The target was an EVE domain-containing protein from Pseudomonadota.

Target sequence: MRYWLFKSEPDEYSIEDLQQSAQQGTCWFGIRNYQARNFLRDELQQGDQLFFYHSSCKQPAIVGTASIISHSYPDPTAYDPQSSYFDIKSTPEQPRWFATDIQWRSTFHQPVTLAAMKQHPALNGMFLIKKGNRLSIQPVSEAEWRLINALGEAS

Starting minibinder sequence: DISSPEYRAELRAELAFLTRVLVYITNKIDALQEAGDESDESQAALESYIRQHKKWLKIFRRVYRQLQEGIAAAQ

Modelled complex:
Amino acid sequence: MRYWLFKSEPDEYSIEDLQQSAQQGTCWFGIRNYQARNFLRDELQQGDQLFFYHSSCKQPAIVGTASIISHSYPDPTAYDPQSSYFDIKSTPEQPRWFATDIQWRSTFHQPVTLAAMKQHPALNGMFLIKKGNRLSIQPVSEAEWRLINALGEAS
Amino acid sequence: DISSPEYRAELRAELAFLTRVLVYITNKIDALQEAGDESDESQAALESYIRQHKKWLKIFRRVYRQLQEGIAAAQ
Repeated sequence: MRYWLFKSEPDEYSIEDLQQSAQQGTCWFGIRNYQARNFLRDELQQGDQLFFYHSSCKQPAIVGTASIISHSYPDPTAYDPQSSYFDIKSTPEQPRWFATDIQWRSTFHQPVTLAAMKQHPALNGMFLIKKGNRLSIQPVSEAEWRLINALGEAS
Repeated sequence: DISSPEYRAELRAELAFLTRVLVYITNKIDALQEAGDESDESQAALESYIRQHKKWLKIFRRVYRQLQEGIAAAQ
């Protein structure tokens, strides 16, 4: 079992939106960065868990967790000429972009803000801290997973 | 007249042009992504092509919708 972090702009899709769809899950489509696509296509597996991170907002923070509930599959929005994610070069025979299904697991009692995470040296190795904000799907170590969950459940 | 064969032919020609533009821009984005150059110059170029792609894709989607409406009106 591996751990991940997924970024979402809360104005587009929030942790509350994710929770409202908890029974059926959510198709996580529209990934167009090559490195994030490679994680999704090649490494992410059903049963993995993720932090849900609110980005591009007043207080960027990890706000909860979700489970990966499907295999990765070709992103259907890549083939739709009406989609903002349409990709003229993608074909069903050679898909270029991928999606997966995620399911809400928990909402933290206390959001773990980016600012708070930067104050914990044990988190300095995180892609989120080290590599900047462009990578919307990134791995999380087991130690980082445990620490952040402890922070999110604290009063 | 949105149902006329002449209007639809014009829209198809416009889509063919827009397709060539989108393929060109996508090829530029792919090349920059595959090179993996993290320099400021390469990242700025990548951001510029991504903005251009969004702009041209909006135009493509509008013309595509107009063609579909014309096809439906002609049936």

All structures and binding outcomes described here were predicted by computation, and none was measured in an experiment.

The first variant carried p.Gln33Ile, in helix 1 of the binder, and scored far below the starting design. Gln33 had rested against target Tyr34, whereas the isoleucine variant could not be placed reliably on the target. A rigid, branched hydrocarbon may have been a poor replacement for a flexible side chain with a polar tip. The starting design remained the parent sequence, the best so far and the basis for the next substitution.

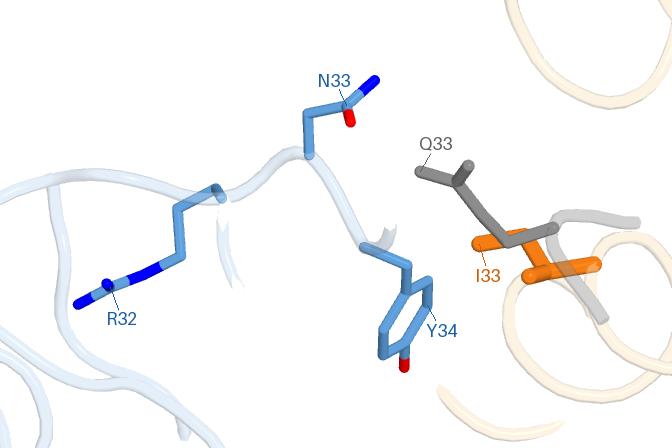
Binder p.Gln33Ile with target Arg32, Asn33 and Tyr34; close-ups show the old side chain in gray, the new one in orange and target residues in blue. Throughout, dashed lines are the polar contacts of just the one model drawn; the text goes by what most predictions agree on, which may be fewer bonds.

With p.Arg65Phe, in binder helix 2, predicted affinity decreased sharply. Arg65 had only grazed target Gln82, yet replacing it with an aromatic ring left the binding arrangement uncertain. So marginal a contact did not explain a loss of this size.

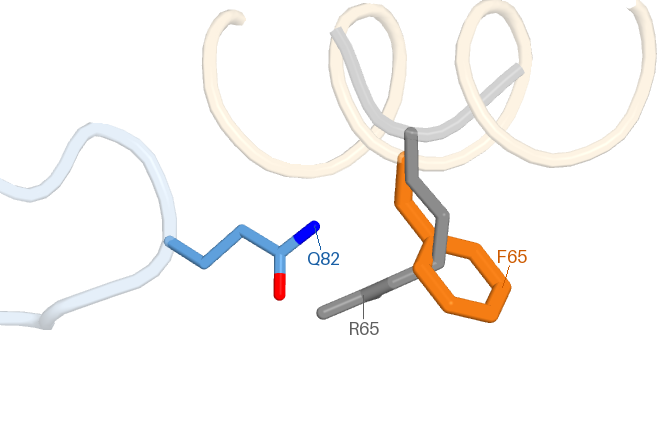
Binder p.Arg65Phe beside target Gln82.

At the neighboring position, p.Tyr64Phe weakened the modelled interaction. Binder Tyr64 had lain against target Pro81 and Gln82. Phenylalanine kept the proline contact but lost the glutamine, while binder Glu34 gained a contact with target Tyr34. Since the two side chains differ only by a hydroxyl, that group probably helped the ring engage the polar Gln82.

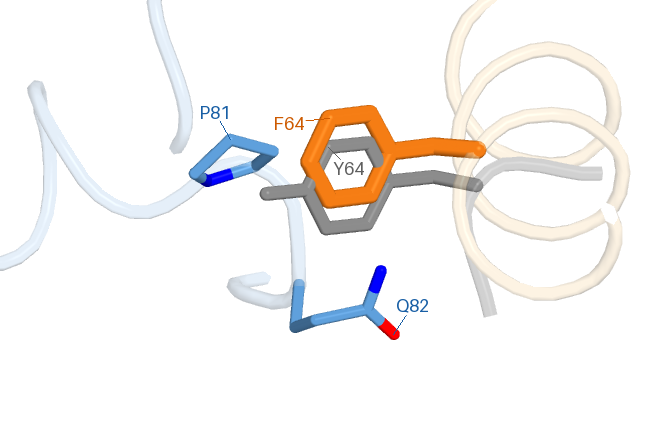
Binder p.Tyr64Phe with target Pro81 and Gln82.

Also in helix 2, p.Arg61Gln increased predicted affinity. Arginine had hydrogen-bonded to the backbone of target Gln82 and stretched along Gln82, Ser83 and Ser84. Glutamine still touched Gln82, but bonded to the backbone of target Pro81 and Ser83. An amide can both donate and accept hydrogen bonds, which may have suited this loop. Elsewhere, binder Leu22 met target Ile88 and binder Glu34 met target Tyr34, so the benefit need not have been wholly local. This variant became the parent sequence.

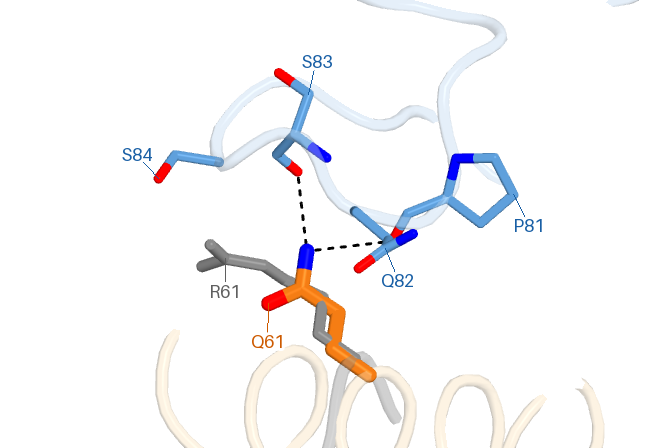
Binder p.Arg61Gln with target Pro81, Gln82, Ser83 and Ser84.

Made on this new parent, p.Gln33Glu scored far below it. Here binder Gln33 both leaned on target Tyr34 and hydrogen-bonded to the backbone of target Arg32 and Tyr34. The glutamate variant gave no dependable model of the complex. Glutamate has nearly the same shape but cannot donate a hydrogen bond when charged, and in this sequence apparently nothing made up for that.

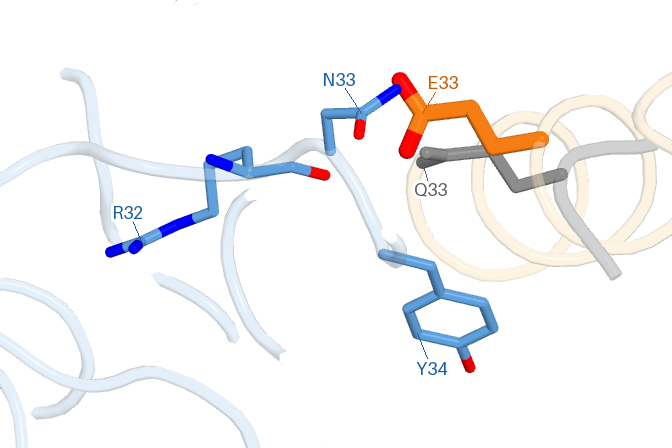
Binder p.Gln33Glu near target Arg32, Asn33 and Tyr34.

At the same position, p.Gln33Val made the modelled interaction much weaker, and no convincing bound arrangement emerged. Valine is short and nonpolar, so its side chain could not reproduce glutamine's bonds to the target backbone. Together with the isoleucine result, this suggested that hydrophobicity alone was not enough beside target Tyr34.

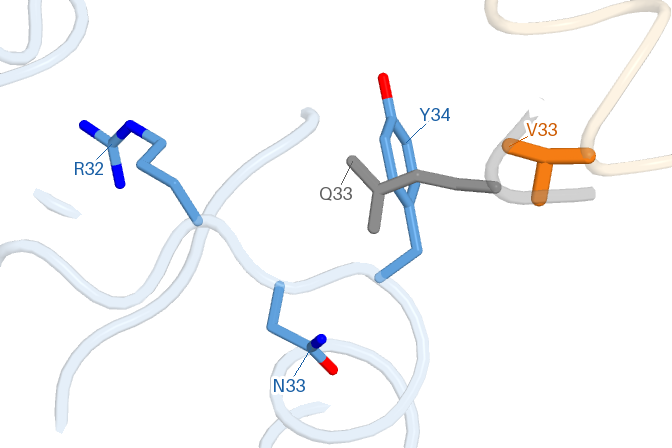
Binder p.Gln33Val near target Arg32, Asn33 and Tyr34.

Predicted affinity fell steeply with p.Phe60Leu in helix 2. The binder's phenyl ring had nestled against target Phe86 and Ile88, and with leucine the binder's placement became unreliable. Leucine is hydrophobic too, but it probably lacked the broad, flat surface needed to cover this patch.

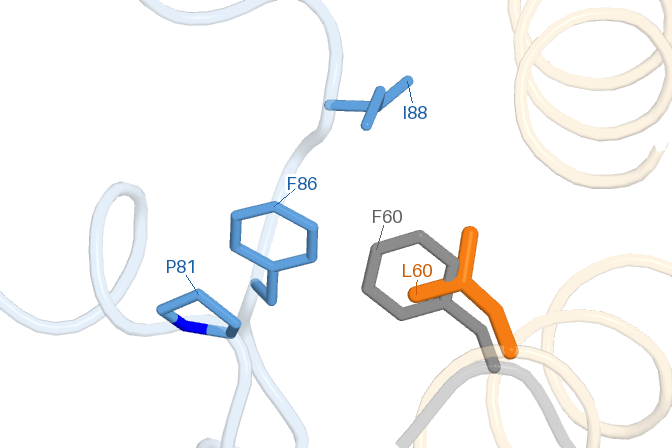
Binder p.Phe60Leu with target Pro81, Phe86 and Ile88.

The next variant combined p.Gln33Met in helix 1 with p.Gln43Met in helix 2 and scored below the parent sequence. Both methionines preserved the packing, Met33 against target Tyr34 and Met43 against target Arg134. The hydrogen bonds disappeared, however, from position 33 to the target backbone and from position 43 to Arg134. Methionine seemed to supply glutamine's reach without its polar chemistry, although the cost could not be divided between the substitutions.

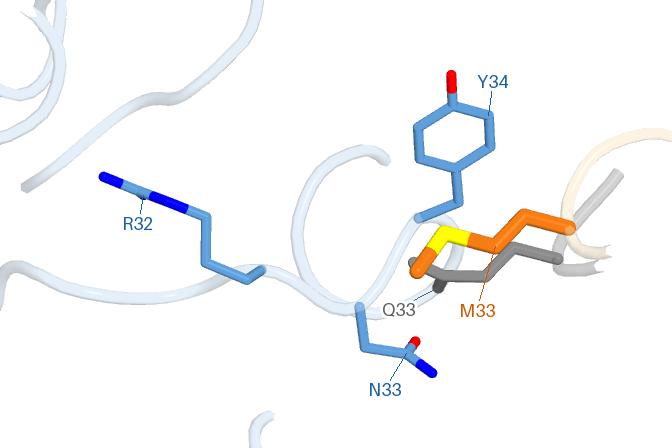
Binder p.Gln33Met with target Arg32, Asn33 and Tyr34.

Pairing p.Val23Thr with p.Gln33Glu, both in helix 1, greatly decreased predicted affinity, and the complex could not be modelled with confidence. Threonine introduced a hydroxyl where binder Val23 had met the nonpolar target Ile88, while glutamate again removed the donor at position 33. Because p.Gln33Glu had already caused a large loss alone, the pair revealed little about threonine.

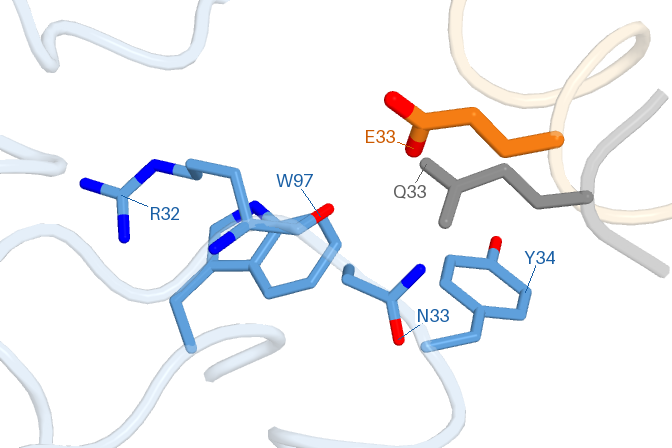
Binder p.Gln33Glu, with the variant overlaid on the earlier design's pose, near target Arg32, Asn33, Tyr34 and Trp97.

The modelled interaction became far weaker with p.Asn27His, in helix 1. Binder Asn27 had formed a hydrogen bond with target Lys89, and the histidine variant had no well-defined position on the target. Histidine can also accept a hydrogen bond, but its bulkier ring may not have presented the acceptor where the lysine could reach it.

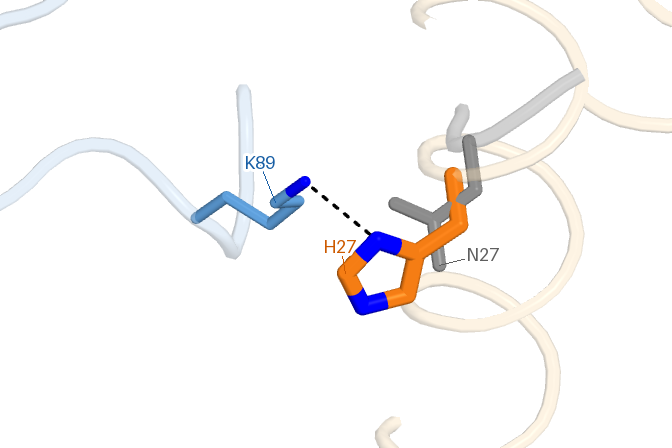
Binder p.Asn27His beside target Lys89.

A variant with p.Gln43Asp scored far below the parent sequence. Binder Gln43 had lain alongside target Arg134 and hydrogen-bonded to it. An acid might seem a natural partner for arginine, yet no trustworthy complex was predicted. Aspartate is one carbon shorter than glutamine, so lost reach may have outweighed the complementary charge.

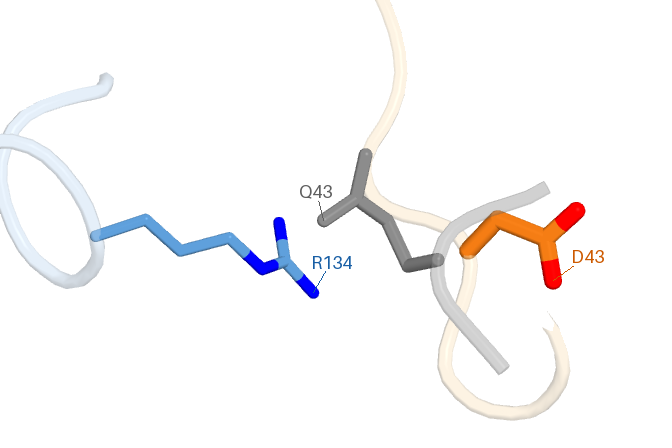
Binder p.Gln43Asp beside target Arg134, with the variant superimposed on the earlier design's pose.

Together, p.Asp30Met and p.Gln43Trp brought a large decrease in predicted affinity and left the binding geometry unresolved. Binder Asp30, in helix 1, had made salt bridges with target Lys89 and Arg96 and a hydrogen bond with target Tyr34, a network that methionine could not reproduce. Tryptophan put a bulky ring in place of the glutamine that had bonded to target Arg134. Either substitution could have been responsible, or both.

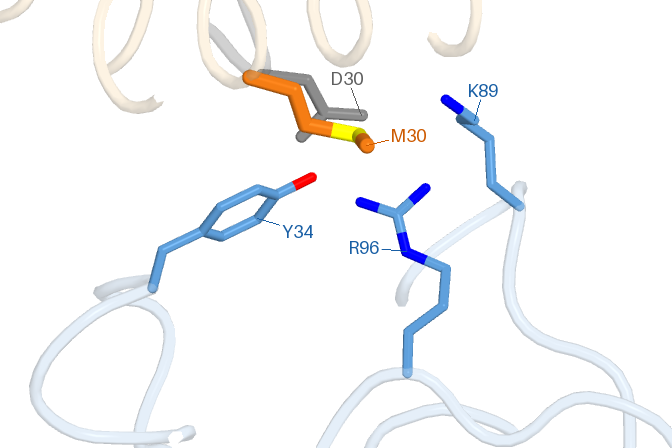
Binder p.Asp30Met with target Tyr34, Lys89 and Arg96, the variant overlaid on the earlier design's pose.

Earlier in helix 1, p.Thr19Glu weakened the modelled interaction severely. Binder Thr19 had sat against target Ile88, and the variant could not be positioned with any certainty. A longer, charged side chain was plausibly a poor neighbor for isoleucine, since a carboxylate gives up contact with water there and gains no polar partner.

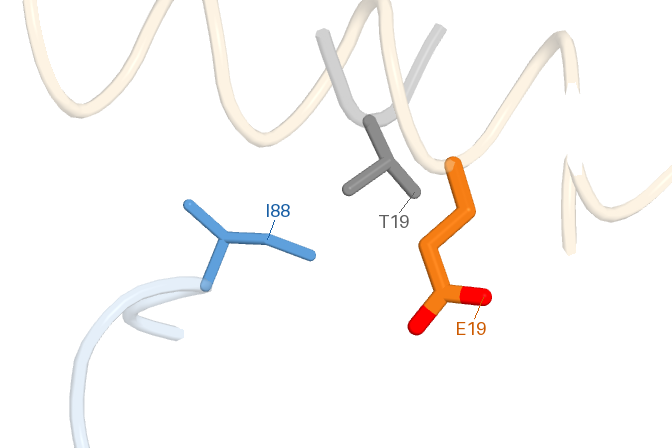
Binder p.Thr19Glu beside target Ile88, with the variant placed in the earlier design's pose.

Back in helix 2, p.Gln61Val scored far below the parent sequence and yielded no reliable bound structure. Both glutamine and arginine at this binder position had hydrogen-bonded to the backbone of the target loop around Gln82. Valine has neither their length nor a polar group, which probably accounted for the difference.

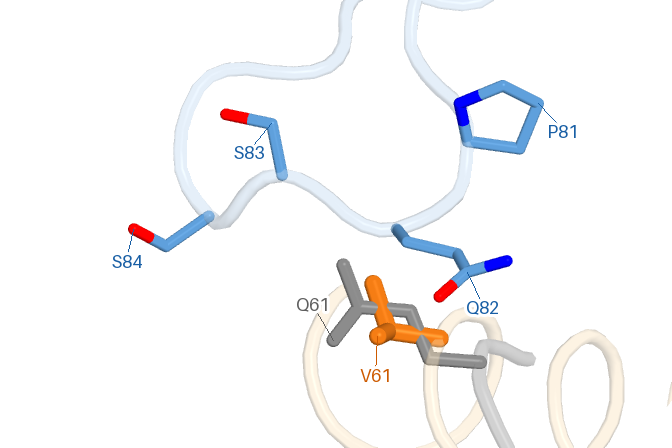
Binder p.Gln61Val with target Pro81, Gln82, Ser83 and Ser84.

Combining p.Val23Ile in helix 1 with p.Glu38Ala in a binder loop decreased predicted affinity. Isoleucine touched target Ile88, as valine had. Glu38 had only brushed target Lys131, and alanine made no persistent contact with the target. These small differences neither explained the decrease nor showed which substitution caused it.

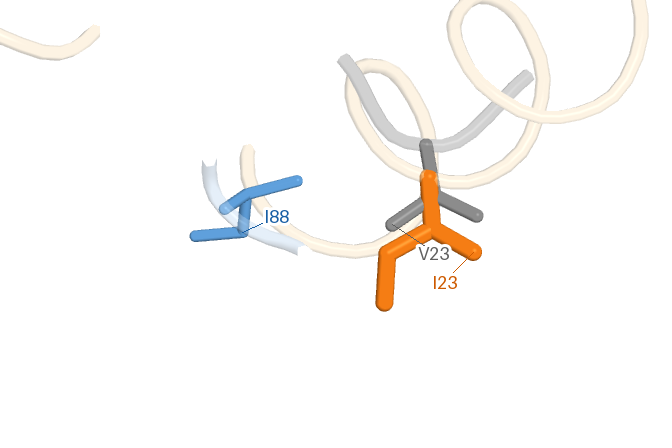
Binder p.Val23Ile beside target Ile88.

With p.Val23Leu, the modelled interaction grew stronger. Leucine packed against target Ile88 just as valine had, so the identity of the partner did not explain the gain. Valine, isoleucine and threonine all branch next to the backbone, whereas leucine branches farther out and is generally more comfortable in a helix. A better fit or a steadier helix was therefore a plausible cause. The parent sequence now carried Leu23 and Gln61.

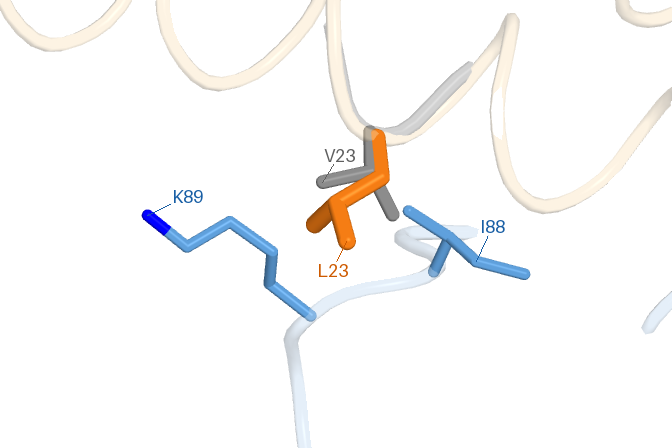
Binder p.Val23Leu with target Ile88 and Lys89.

The next variant joined p.Gln33Glu to p.Gln61Arg, and predicted affinity increased. Binder Glu33 gave up glutamine's backbone hydrogen bonds but stayed against target Tyr34 and formed a salt bridge with target Arg134. The restored Arg61 traded the bonds to target Pro81 and Ser83 for its original bond to the Gln82 backbone, again lying along Gln82, Ser83 and Ser84. Target Tyr34 also gained a contact with binder Ile29 and lost that with binder Glu34.

In earlier sequences, both Glu33 and Arg61 had scored below glutamine. With Leu23 and Arg61 present, the binder may have sat so that the salt bridge could repay the lost hydrogen bonds, but no variant separated these contributions. Both substitutions were carried into the parent sequence.

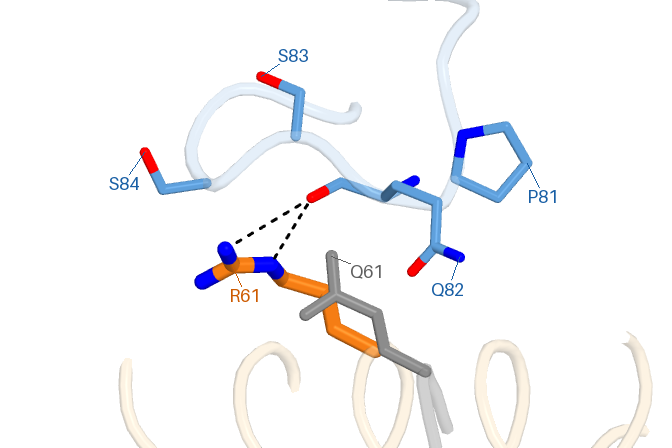
Binder p.Gln61Arg with target Pro81, Gln82, Ser83 and Ser84.

In helix 1, p.Thr26Tyr scored far below that parent. Binder Thr26 had touched target Lys89, and tyrosine kept this contact while also reaching target Asp87. On the other helix, however, binder Leu57 lost touch with target Ser84. The large ring may have shifted the binder out of register, so that more local contact came with a poorer overall fit.

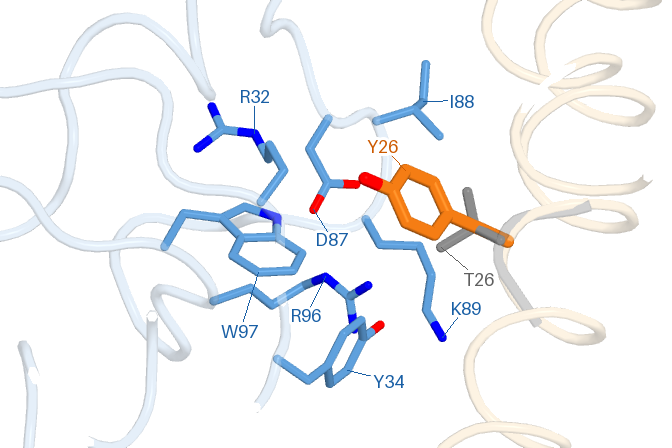
Binder p.Thr26Tyr among target residues including Tyr34, Asp87, Ile88, Lys89 and Arg96.

The substitution p.Glu33Ala made the modelled interaction much weaker. Alanine still touched target Tyr34, but the salt bridge to target Arg134 was gone, as was a contact between binder Leu23 and target Lys89. This supported the inference that glutamate's reach and charge mattered in this sequence, beyond simple contact with the tyrosine.

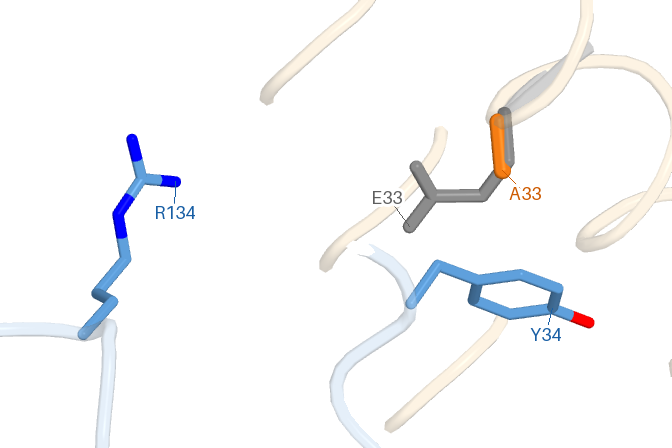
Binder p.Glu33Ala with target Tyr34 and Arg134.

The best design overall was thus the parent sequence carrying p.Val23Leu and p.Gln33Glu, with position 61 returned to its original arginine. It scored far above the starting design, and its interface was predicted with confidence.

Final sequence: DISSPEYRAELRAELAFLTRVLLYITNKIDALEEAGDESDESQAALESYIRQHKKWLKIFRRVYRQLQEGIAAAQ

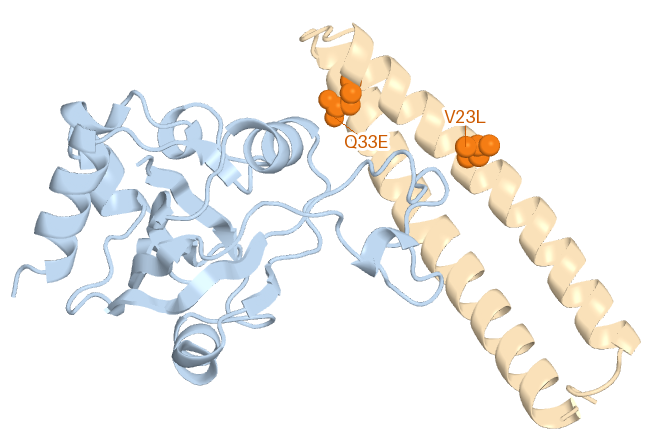
The whole final complex, with the target in pale blue, the binder in pale orange and the side chains that differ from the start as orange spheres.

For this target, the predictions favored a binder whose first helix offered an uncharged surface followed by a polar, acidic one. Binder Thr19, Leu22 and Leu23 gathered around target Ile88, with leucine the preferred residue of those tried at position 23. A compact Thr26 and a hydrogen-bonding Asn27 met target Lys89. Binder Ile29, Asp30 and Glu33 surrounded target Tyr34, while Asp30 paired with target Lys89 and Arg96. Binder Glu33, joined by Glu47 from helix 2, paired with target Arg134. Position 33 did best with a long side chain ending in a polar group: glutamine in the earlier sequences, and glutamate in the company of Leu23 and Arg61.

Along helix 2, the predictions favored binder Leu57 and an aromatic Phe60 against target Phe86, and binder Tyr64 against target Pro81 and Gln82. Position 61 called for a long hydrogen-bond donor able to reach that loop's backbone, arginine or glutamine depending on the rest of the sequence. Binder Gln43 and Arg65 were best retained, although neither was a main contact in the final model.

The models disfavored an acid at binder position 19, bulky rings at 26 and 27, nonpolar side chains at 33, aspartate at 43, valine at 61, and removal of the ring at 60 or the hydroxyl at 64. They also suggested that a polar substitution rejected in one sequence could deserve another look once the rest of the interface had changed.